# Substitutions in a minibinder against a YceI-like protein

The target was a lipid/polyisoprenoid-binding YceI-like domain-containing protein from Pseudomonadota.

Target sequence: MIQRCHMLLAGGLLLCTQVQAVEFKQVLANESSVTFAYKQMGVPLDGKFNKFAAQLAFDPAKIAKAQARIDIDVASIDTGSTEANDEVVGKLWFNAKTYPVASFVSTGLKALGDNRYEATGKLSIKGRTQEVKAPVTFQAAGNRGAFDGSFTIKRLDYAIGEGEWTDVGTVANEIQIKFHLVVKVAPSKK

Starting binder sequence: MSRVERKLAAYREVLERAGAPEEFKMRMMEFFTKTLEATGGEDPKGTINEHPRMFLKSYYRHHGRDLDDAEALFREIIRREEAEDRRE

Backbone model:
Amino acid sequence: MIQRCHMLLAGGLLLCTQVQAVEFKQVLANESSVTFAYKQMGVPLDGKFNKFAAQLAFDPAKIAKAQARIDIDVASIDTGSTEANDEVVGKLWFNAKTYPVASFVSTGLKALGDNRYEATGKLSIKGRTQEVKAPVTFQAAGNRGAFDGSFTIKRLDYAIGEGEWTDVGTVANEIQIKFHLVVKVAPSKK
Amino acid sequence: MSRVERKLAAYREVLERAGAPEEFKMRMMEFFTKTLEATGGEDPKGTINEHPRMFLKSYYRHHGRDLDDAEALFREIIRREEAEDRRE
Repeated sequence: MIQRCHMLLAGGLLLCTQVQAVEFKQVLANESSVTFAYKQMGVPLDGKFNKFAAQLAFDPAKIAKAQARIDIDVASIDTGSTEANDEVVGKLWFNAKTYPVASFVSTGLKALGDNRYEATGKLSIKGRTQEVKAPVTFQAAGNRGAFDGSFTIKRLDYAIGEGEWTDVGTVANEIQIKFHLVVKVAPSKK
Repeated sequence: MSRVERKLAAYREVLERAGAPEEFKMRMMEFFTKTLEATGGEDPKGTINEHPRMFLKSYYRHHGRDLDDAEALFREIIRREEAEDRRE
């Protein structure tokens, strides 16, 4: 954003307020979400991760410098039942004891116009890493903004659900990931 | 009736009384059949019912139904099946 001086007062006192290009950096985790959707035996199901940390830097005027890292506490998974939660953190699924964190690290951001972007990055789960691309929208209002996006992974590419669980008729291979990240502009330099 | 056949009949009854759609029931019964046949219905760790219970609760949650009702239904039918198994 180009620096702009506003003439707010007439007369002998001139207060110059500058509207500067602003970098969104503060992620409001309690207003943000990471959810997933899948099919089990043909029934659409969903869940969420209750704990994650996000580190990002996004200036709409300098998207080539955009950076994002999302670290998900795998044991914070909530499928809606204790039995399913206990199963999916176990060895055949996420194996959270050995791989407690799933992470996304951005490698690029491309503008598509109309507040739309394509994010590219490396997604690591259970010690396996794949490149993913996600369409993302960004909407800003004042010093706040929100990223919304989704992408699909194939769980077996990450060995999520081993042994008898490799049967994709039981749990589908495609898992849709959706995210909503609420962010704020970093405080101005003093 | 074999141990495996008795367990499968109990699981089918749970799904029927839960009102599960026919396709969901067929897929669930296929999974249970494969699992029980691989183990001969043996349950040395007392865990044979964990996946059936888990799948039923996931189905109830998806449909906005009370998970306590799922547990009560499952417990009623499995207790009856286990009592029958002890008589044999």

All structures and outcomes here were predicted computationally, and none was checked by experiment.

## Round 1: F24I+R61S

The binder with F24I+R61S was a weaker predicted hit than the starting design, which remained the reference, the best design so far. In the reference, binder F24 on helix 2 lay against target M41 and V43, while binder R61 on helix 3 formed a salt bridge with target D46 and touched T79 and G80. The variant could not be placed reliably on the target. Losing the aromatic ring, the positive charge or both may have been responsible.

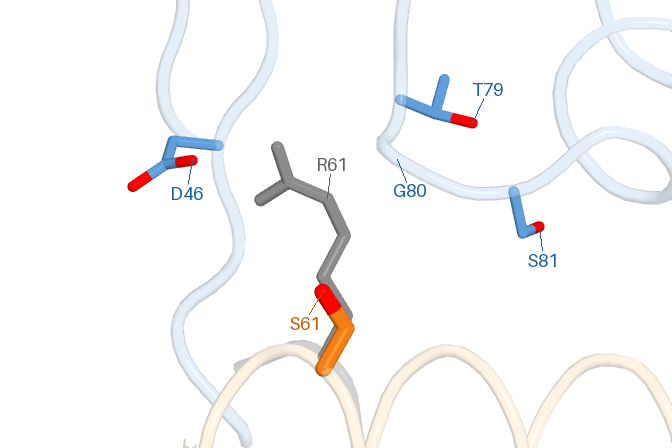
R61S overlaid on the reference pose near target D46, T79, G80 and S81, with the old side chain gray, the new one orange and target residues blue. Each close-up shows one of several predicted models, with close polar atoms joined by dashes; a bond that most other predictions lack is treated as absent in the text.

## Round 2: M54D

Adding M54D to the binder was expected to make binding much weaker. Binder M54, on helix 3, had rested against E83, A84 and E87 on a target helix. No dependable pose emerged with aspartate, which probably gave up that packing while bringing a negative charge close to the target's glutamates.

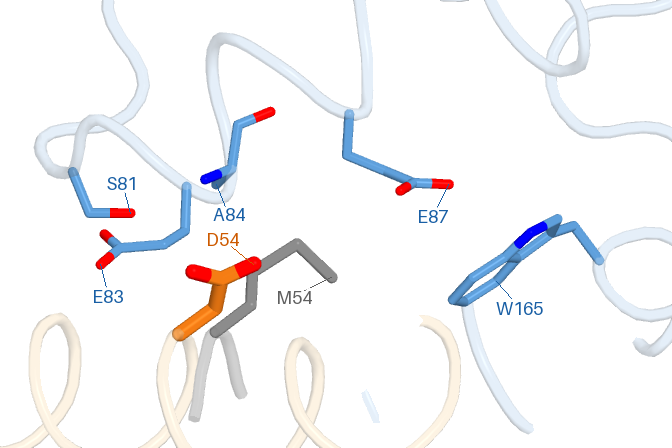
M54D overlaid on the reference pose, with target S81, E83, A84, E87 and W165.

## Round 3: F31V+K34E

The computed outcome of F31V+K34E was a greatly destabilized complex. On binder helix 2, F31 had packed against target M41, E164, W165 and T170, and binder K34 had just grazed target D167. The variant's placement was uncertain. Valine offered less surface and glutamate could have repelled D167, but their effects could not be separated.

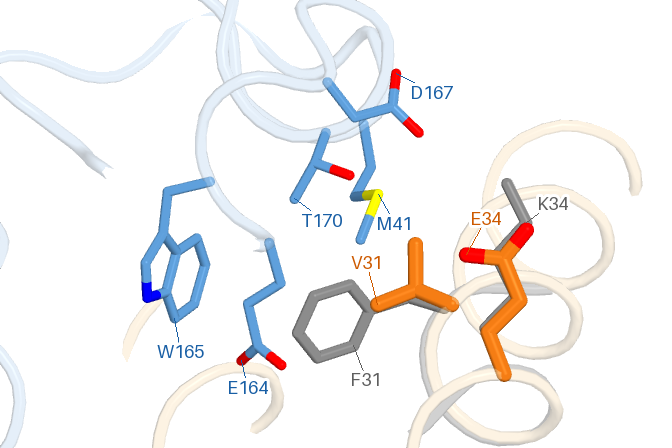
F31V+K34E overlaid on the reference pose, with target M41, E164, W165, D167 and T170.

## Round 4: F31S

In the F31S variant, the binder's predicted hold on the target was far weaker. Changing this position alone was enough to leave the binder without a trustworthy pose. Serine was presumably too short to replace the ring's contacts with target M41, E164, W165 and T170, or to make useful ones of its own.

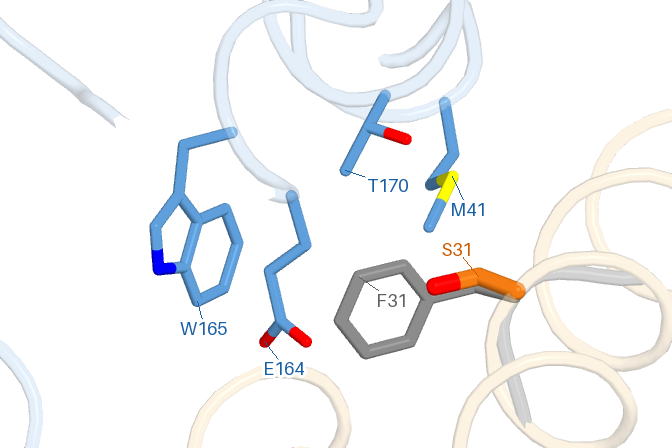
F31S overlaid on the reference pose, with target M41, E164, W165 and T170.

## Round 5: K34R

With K34R, the binder was predicted to hold the target about as firmly as before. Arginine turned the lysine's glancing contact with target D167 into a salt bridge. Charged groups give up favorable interactions with water when they pair, which may explain why the bridge brought no clear benefit. The starting design remained the reference.

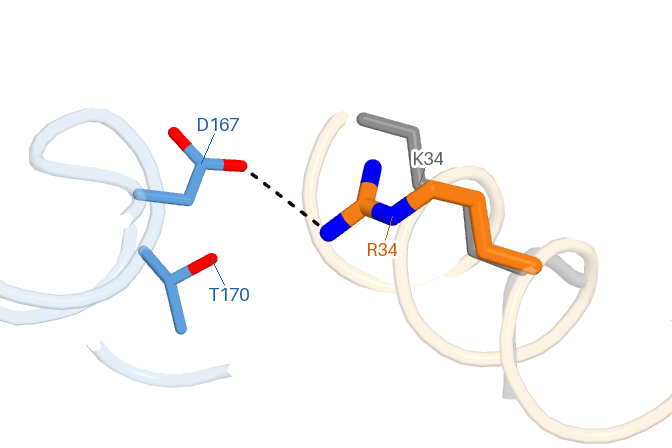
K34R beside target D167 and T170.

## Round 6: T35R

The binder with T35R was a stronger predicted hit than the reference. Binder T35, on helix 2, had scarcely reached target E164, whereas the longer, positively charged arginine formed a salt bridge with it. Unlike K34R, this substitution added a positive charge near an acidic part of the target, a plausible reason for the different result. T35R was carried forward in the new reference.

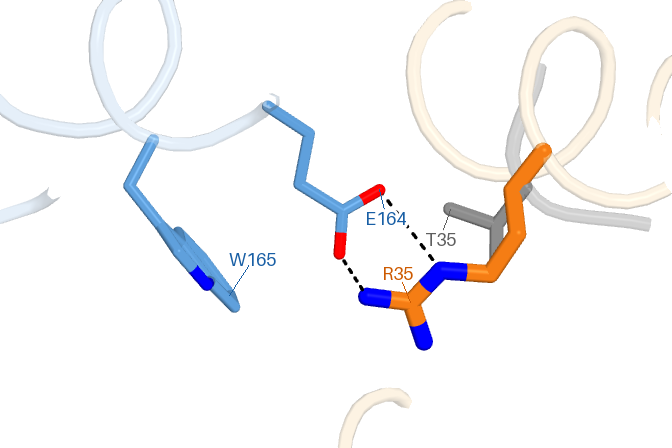
T35R beside target E164 and W165.

## Round 7: H51R

Adding H51R was expected to weaken binding, and it was not kept. Binder H51, on helix 3, had hydrogen-bonded to target E87 and nestled against E87 and W165. Arginine stayed against W165 and formed salt bridges with target E87 and E164, while binder K34 gained one with target D167. However, binder F31 lost its packing against target E164 and W165, as did binder M54 against target E87. The disturbed packing apparently outweighed the new charge pairs.

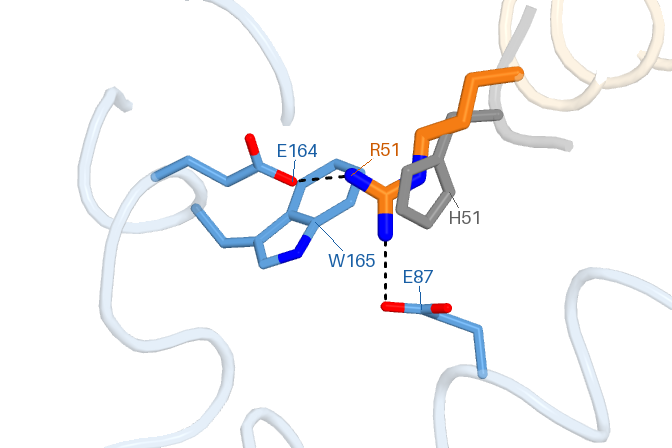
H51R among target E87, E164 and W165.

## Round 8: F24W+F31T

The modelled effect of F24W+F31T was to destabilize the complex severely. The binder's two phenylalanines had shared target M41, with F24 also reaching target V43, and F31 reaching target E164, W165 and T170. No reliable arrangement was found for the variant. Tryptophan may have been too bulky or threonine too small, but neither was tested alone.

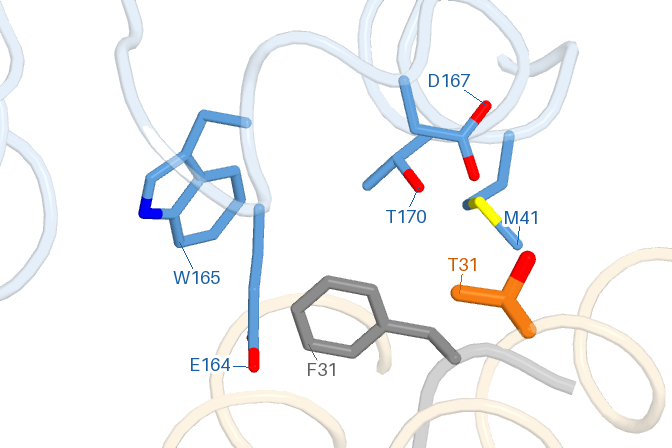
F31T with target M41, E164, W165, D167 and T170.

## Round 9: F31N

In the F31N variant, the binder's computed hold on the target was essentially unchanged. Asparagine gave up the ring's packing against target E164 and W165, but still touched M41 and made a hydrogen bond to T170. Elsewhere, binder K34 gained a salt bridge with target D167, binder F55 reached target T170, and binder S58 hydrogen-bonded to target Q40.

Packing was lost between binder M54 and target E87 and between binder K57 and target E83, although binder E71 also ceased to sit near the like-charged E83. These gains and losses seemed to cancel, and the reference kept F31.

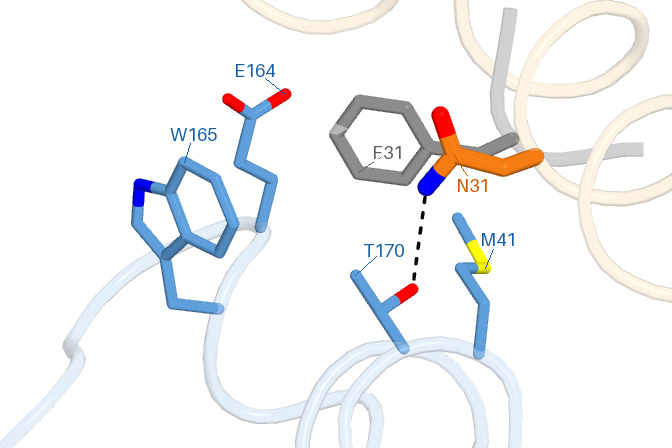
F31N with target M41, E164, W165 and T170.

## Round 10: F31Q

With F31Q, the binder was predicted to hold the target far less firmly. No credible pose showed what replaced the phenylalanine's contacts. Glutamine has the same amide as asparagine on a chain one carbon longer, so the contrast suggested that a polar replacement needed a very particular geometry here.

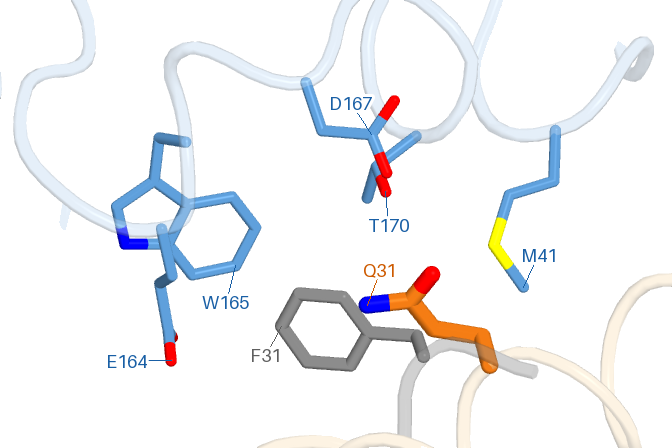
F31Q with target M41, E164, W165, D167 and T170.

## Round 11: S58G

The binder with S58G was a much stronger predicted hit than the reference. Binder S58, on helix 3, had pressed against target L45, while glycine only brushed the target's strand residues Q40, V43 and L45. These light contacts did not explain so large a gain. Glycine usually costs a helix some stability, but removing the side chain may have let this helix settle more comfortably against the strands. S58G joined T35R in the reference.

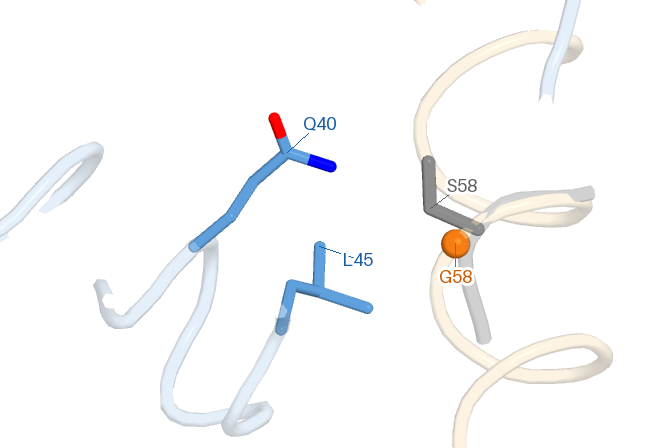
S58G beside target Q40 and L45.

## Round 12: F31V

Adding F31V alone was expected to make binding weaker. Valine kept the contact with target M41 but lost those with E164, W165 and T170. New packing of binder R35 against target E164 and binder F55 against target T170 apparently fell short of compensating. Hydrophobicity alone seemed insufficient, since valine offered neither phenylalanine's reach nor asparagine's hydrogen bond. F31 was retained.

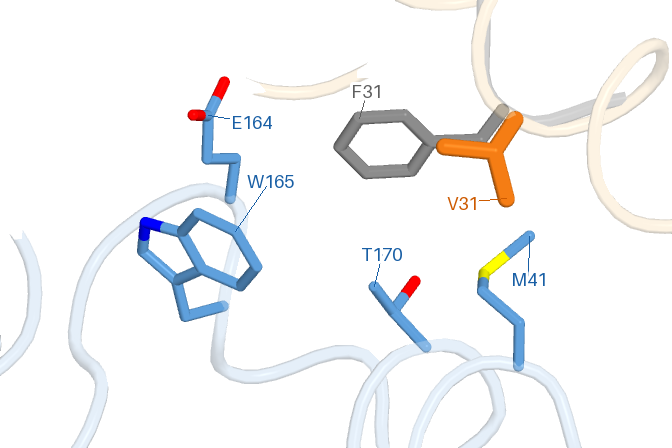
F31V with target M41, E164, W165 and T170.

## Round 13: P52F+R53L

The predicted outcome of P52F+R53L was a more stable complex. On binder helix 3, R53 had made only marginal contact with target E83, and leucine now packed against it. Position 52 had no consistent target contact with either side chain. Binder R35 gained packing against target E164, as did binder K57 against target S81. Meanwhile, binder F31 lost touch with E164, and binder R61 lost a hydrogen bond to the backbone of target T79.

Leucine's packing may have helped, and replacing proline may have improved the helix, but neither substitution could be credited separately. Both entered the reference.

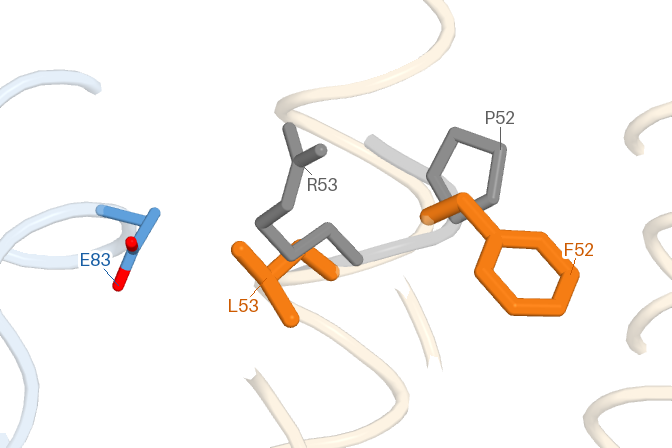
P52F+R53L with target E83.

## Round 14: M54R

In the M54R variant, the binder's modelled hold on the target was weaker. Arginine still touched target A84 and formed a salt bridge with E87, but lacked methionine's packing against E83 and E87. Binder L53 also lost its packing against target E83, and binder K57 against target S81 and E83. Taken with M54D, this suggested that a snug, uncharged side chain suited the site better than either charge, despite the acidic surroundings. M54 stayed.

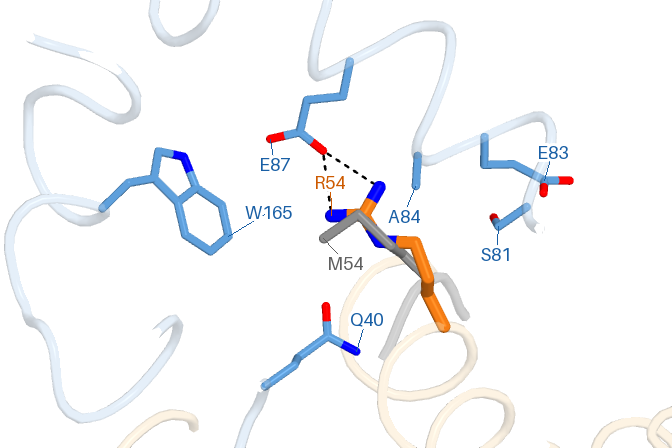
M54R among target Q40, S81, E83, A84, E87 and W165.

## Round 15: M28W+F31W

With M28W+F31W, the binder was predicted to grip the target much less firmly. Binder M28, on helix 2, had touched target M41, and tryptophan there reached V43 as well. Binder W31 retained target M41 and W165 but lost T170. Binder F24 also parted from target V43, and binder R27 lost its hydrogen bond to the backbone of target G169. One or both larger rings may have displaced their neighbors, and neither was kept.

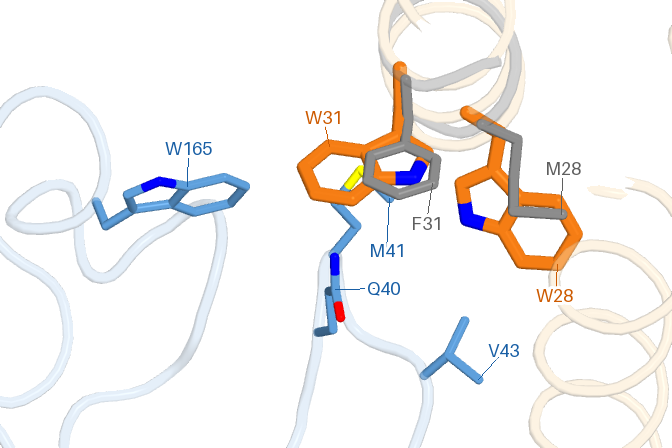
M28W+F31W, with the earlier binder overlaid on the new pose near target Q40, M41, V43 and W165.

## Round 16: R61D+H62Q

The binder with R61D+H62Q was a far weaker predicted hit than the reference. Binder R61 had engaged target D46 through a salt bridge and a backbone hydrogen bond, and had rested on G80. Aspartate merely skimmed target G80 and S81. Binder H62 had lain against target V43 and P44 and hydrogen-bonded to the P44 backbone. Glutamine instead touched target L45 and D46 and bonded to the backbones of D46 and T79.

Binder Y59 gained packing against target V43, and binder H63 bonded to the target's P44 backbone. However, binder R27 lost its bond to target G169, and binder H51 and L53 lost packing against target E87 and E83, respectively. Reversing the charge near D46 was a likely cause, though H62Q may have contributed. The pair was discarded.

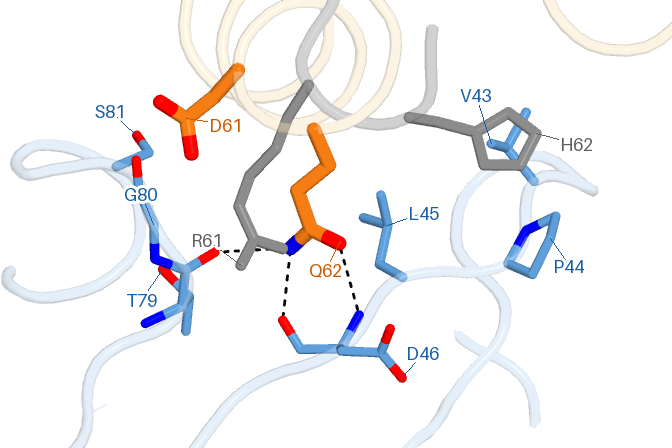
R61D+H62Q with target V43, P44, L45, D46, T79, G80 and S81.

## The final design and what the predictions favored

The best design came from round 13 and carried T35R+P52F+R53L+S58G. It had a confidently modelled interface and was predicted to bind far better than the starting design.

Final binder sequence: MSRVERKLAAYREVLERAGAPEEFKMRMMEFFTKRLEATGGEDPKGTINEHFLMFLKGYYRHHGRDLDDAEALFREIIRREEAEDRRE

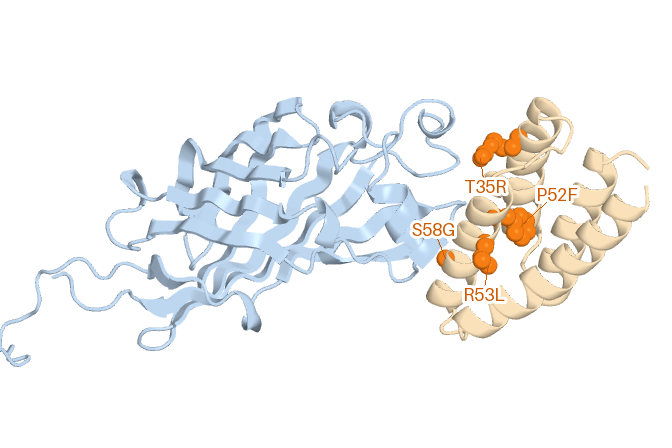
The final complex, with the target pale blue, the binder pale orange and the side chains that differ from the start as orange spheres.

The predictions favored hydrophobic packing around target M41, V43 and W165, supplied by binder F24, M28, F31 and F55. Nothing tried at binder position 31 surpassed phenylalanine, and only asparagine matched it. Along the target's acidic helix, they favored binder H51 and M54, with L53 accompanied by F52. Facing the target's strands, glycine was much preferred to serine at binder position 58.

Around this packing, the favored design paired binder R35 with target E164 and binder R61 with target D46, while binder R27 and H62 hydrogen-bonded to the target's backbone. Within the binder, the predictions argued against either charge at 54, arginine at 51, tryptophans at both 28 and 31, and the paired substitutions that removed R61. Extra salt bridges were not favored where they came at the expense of existing packing.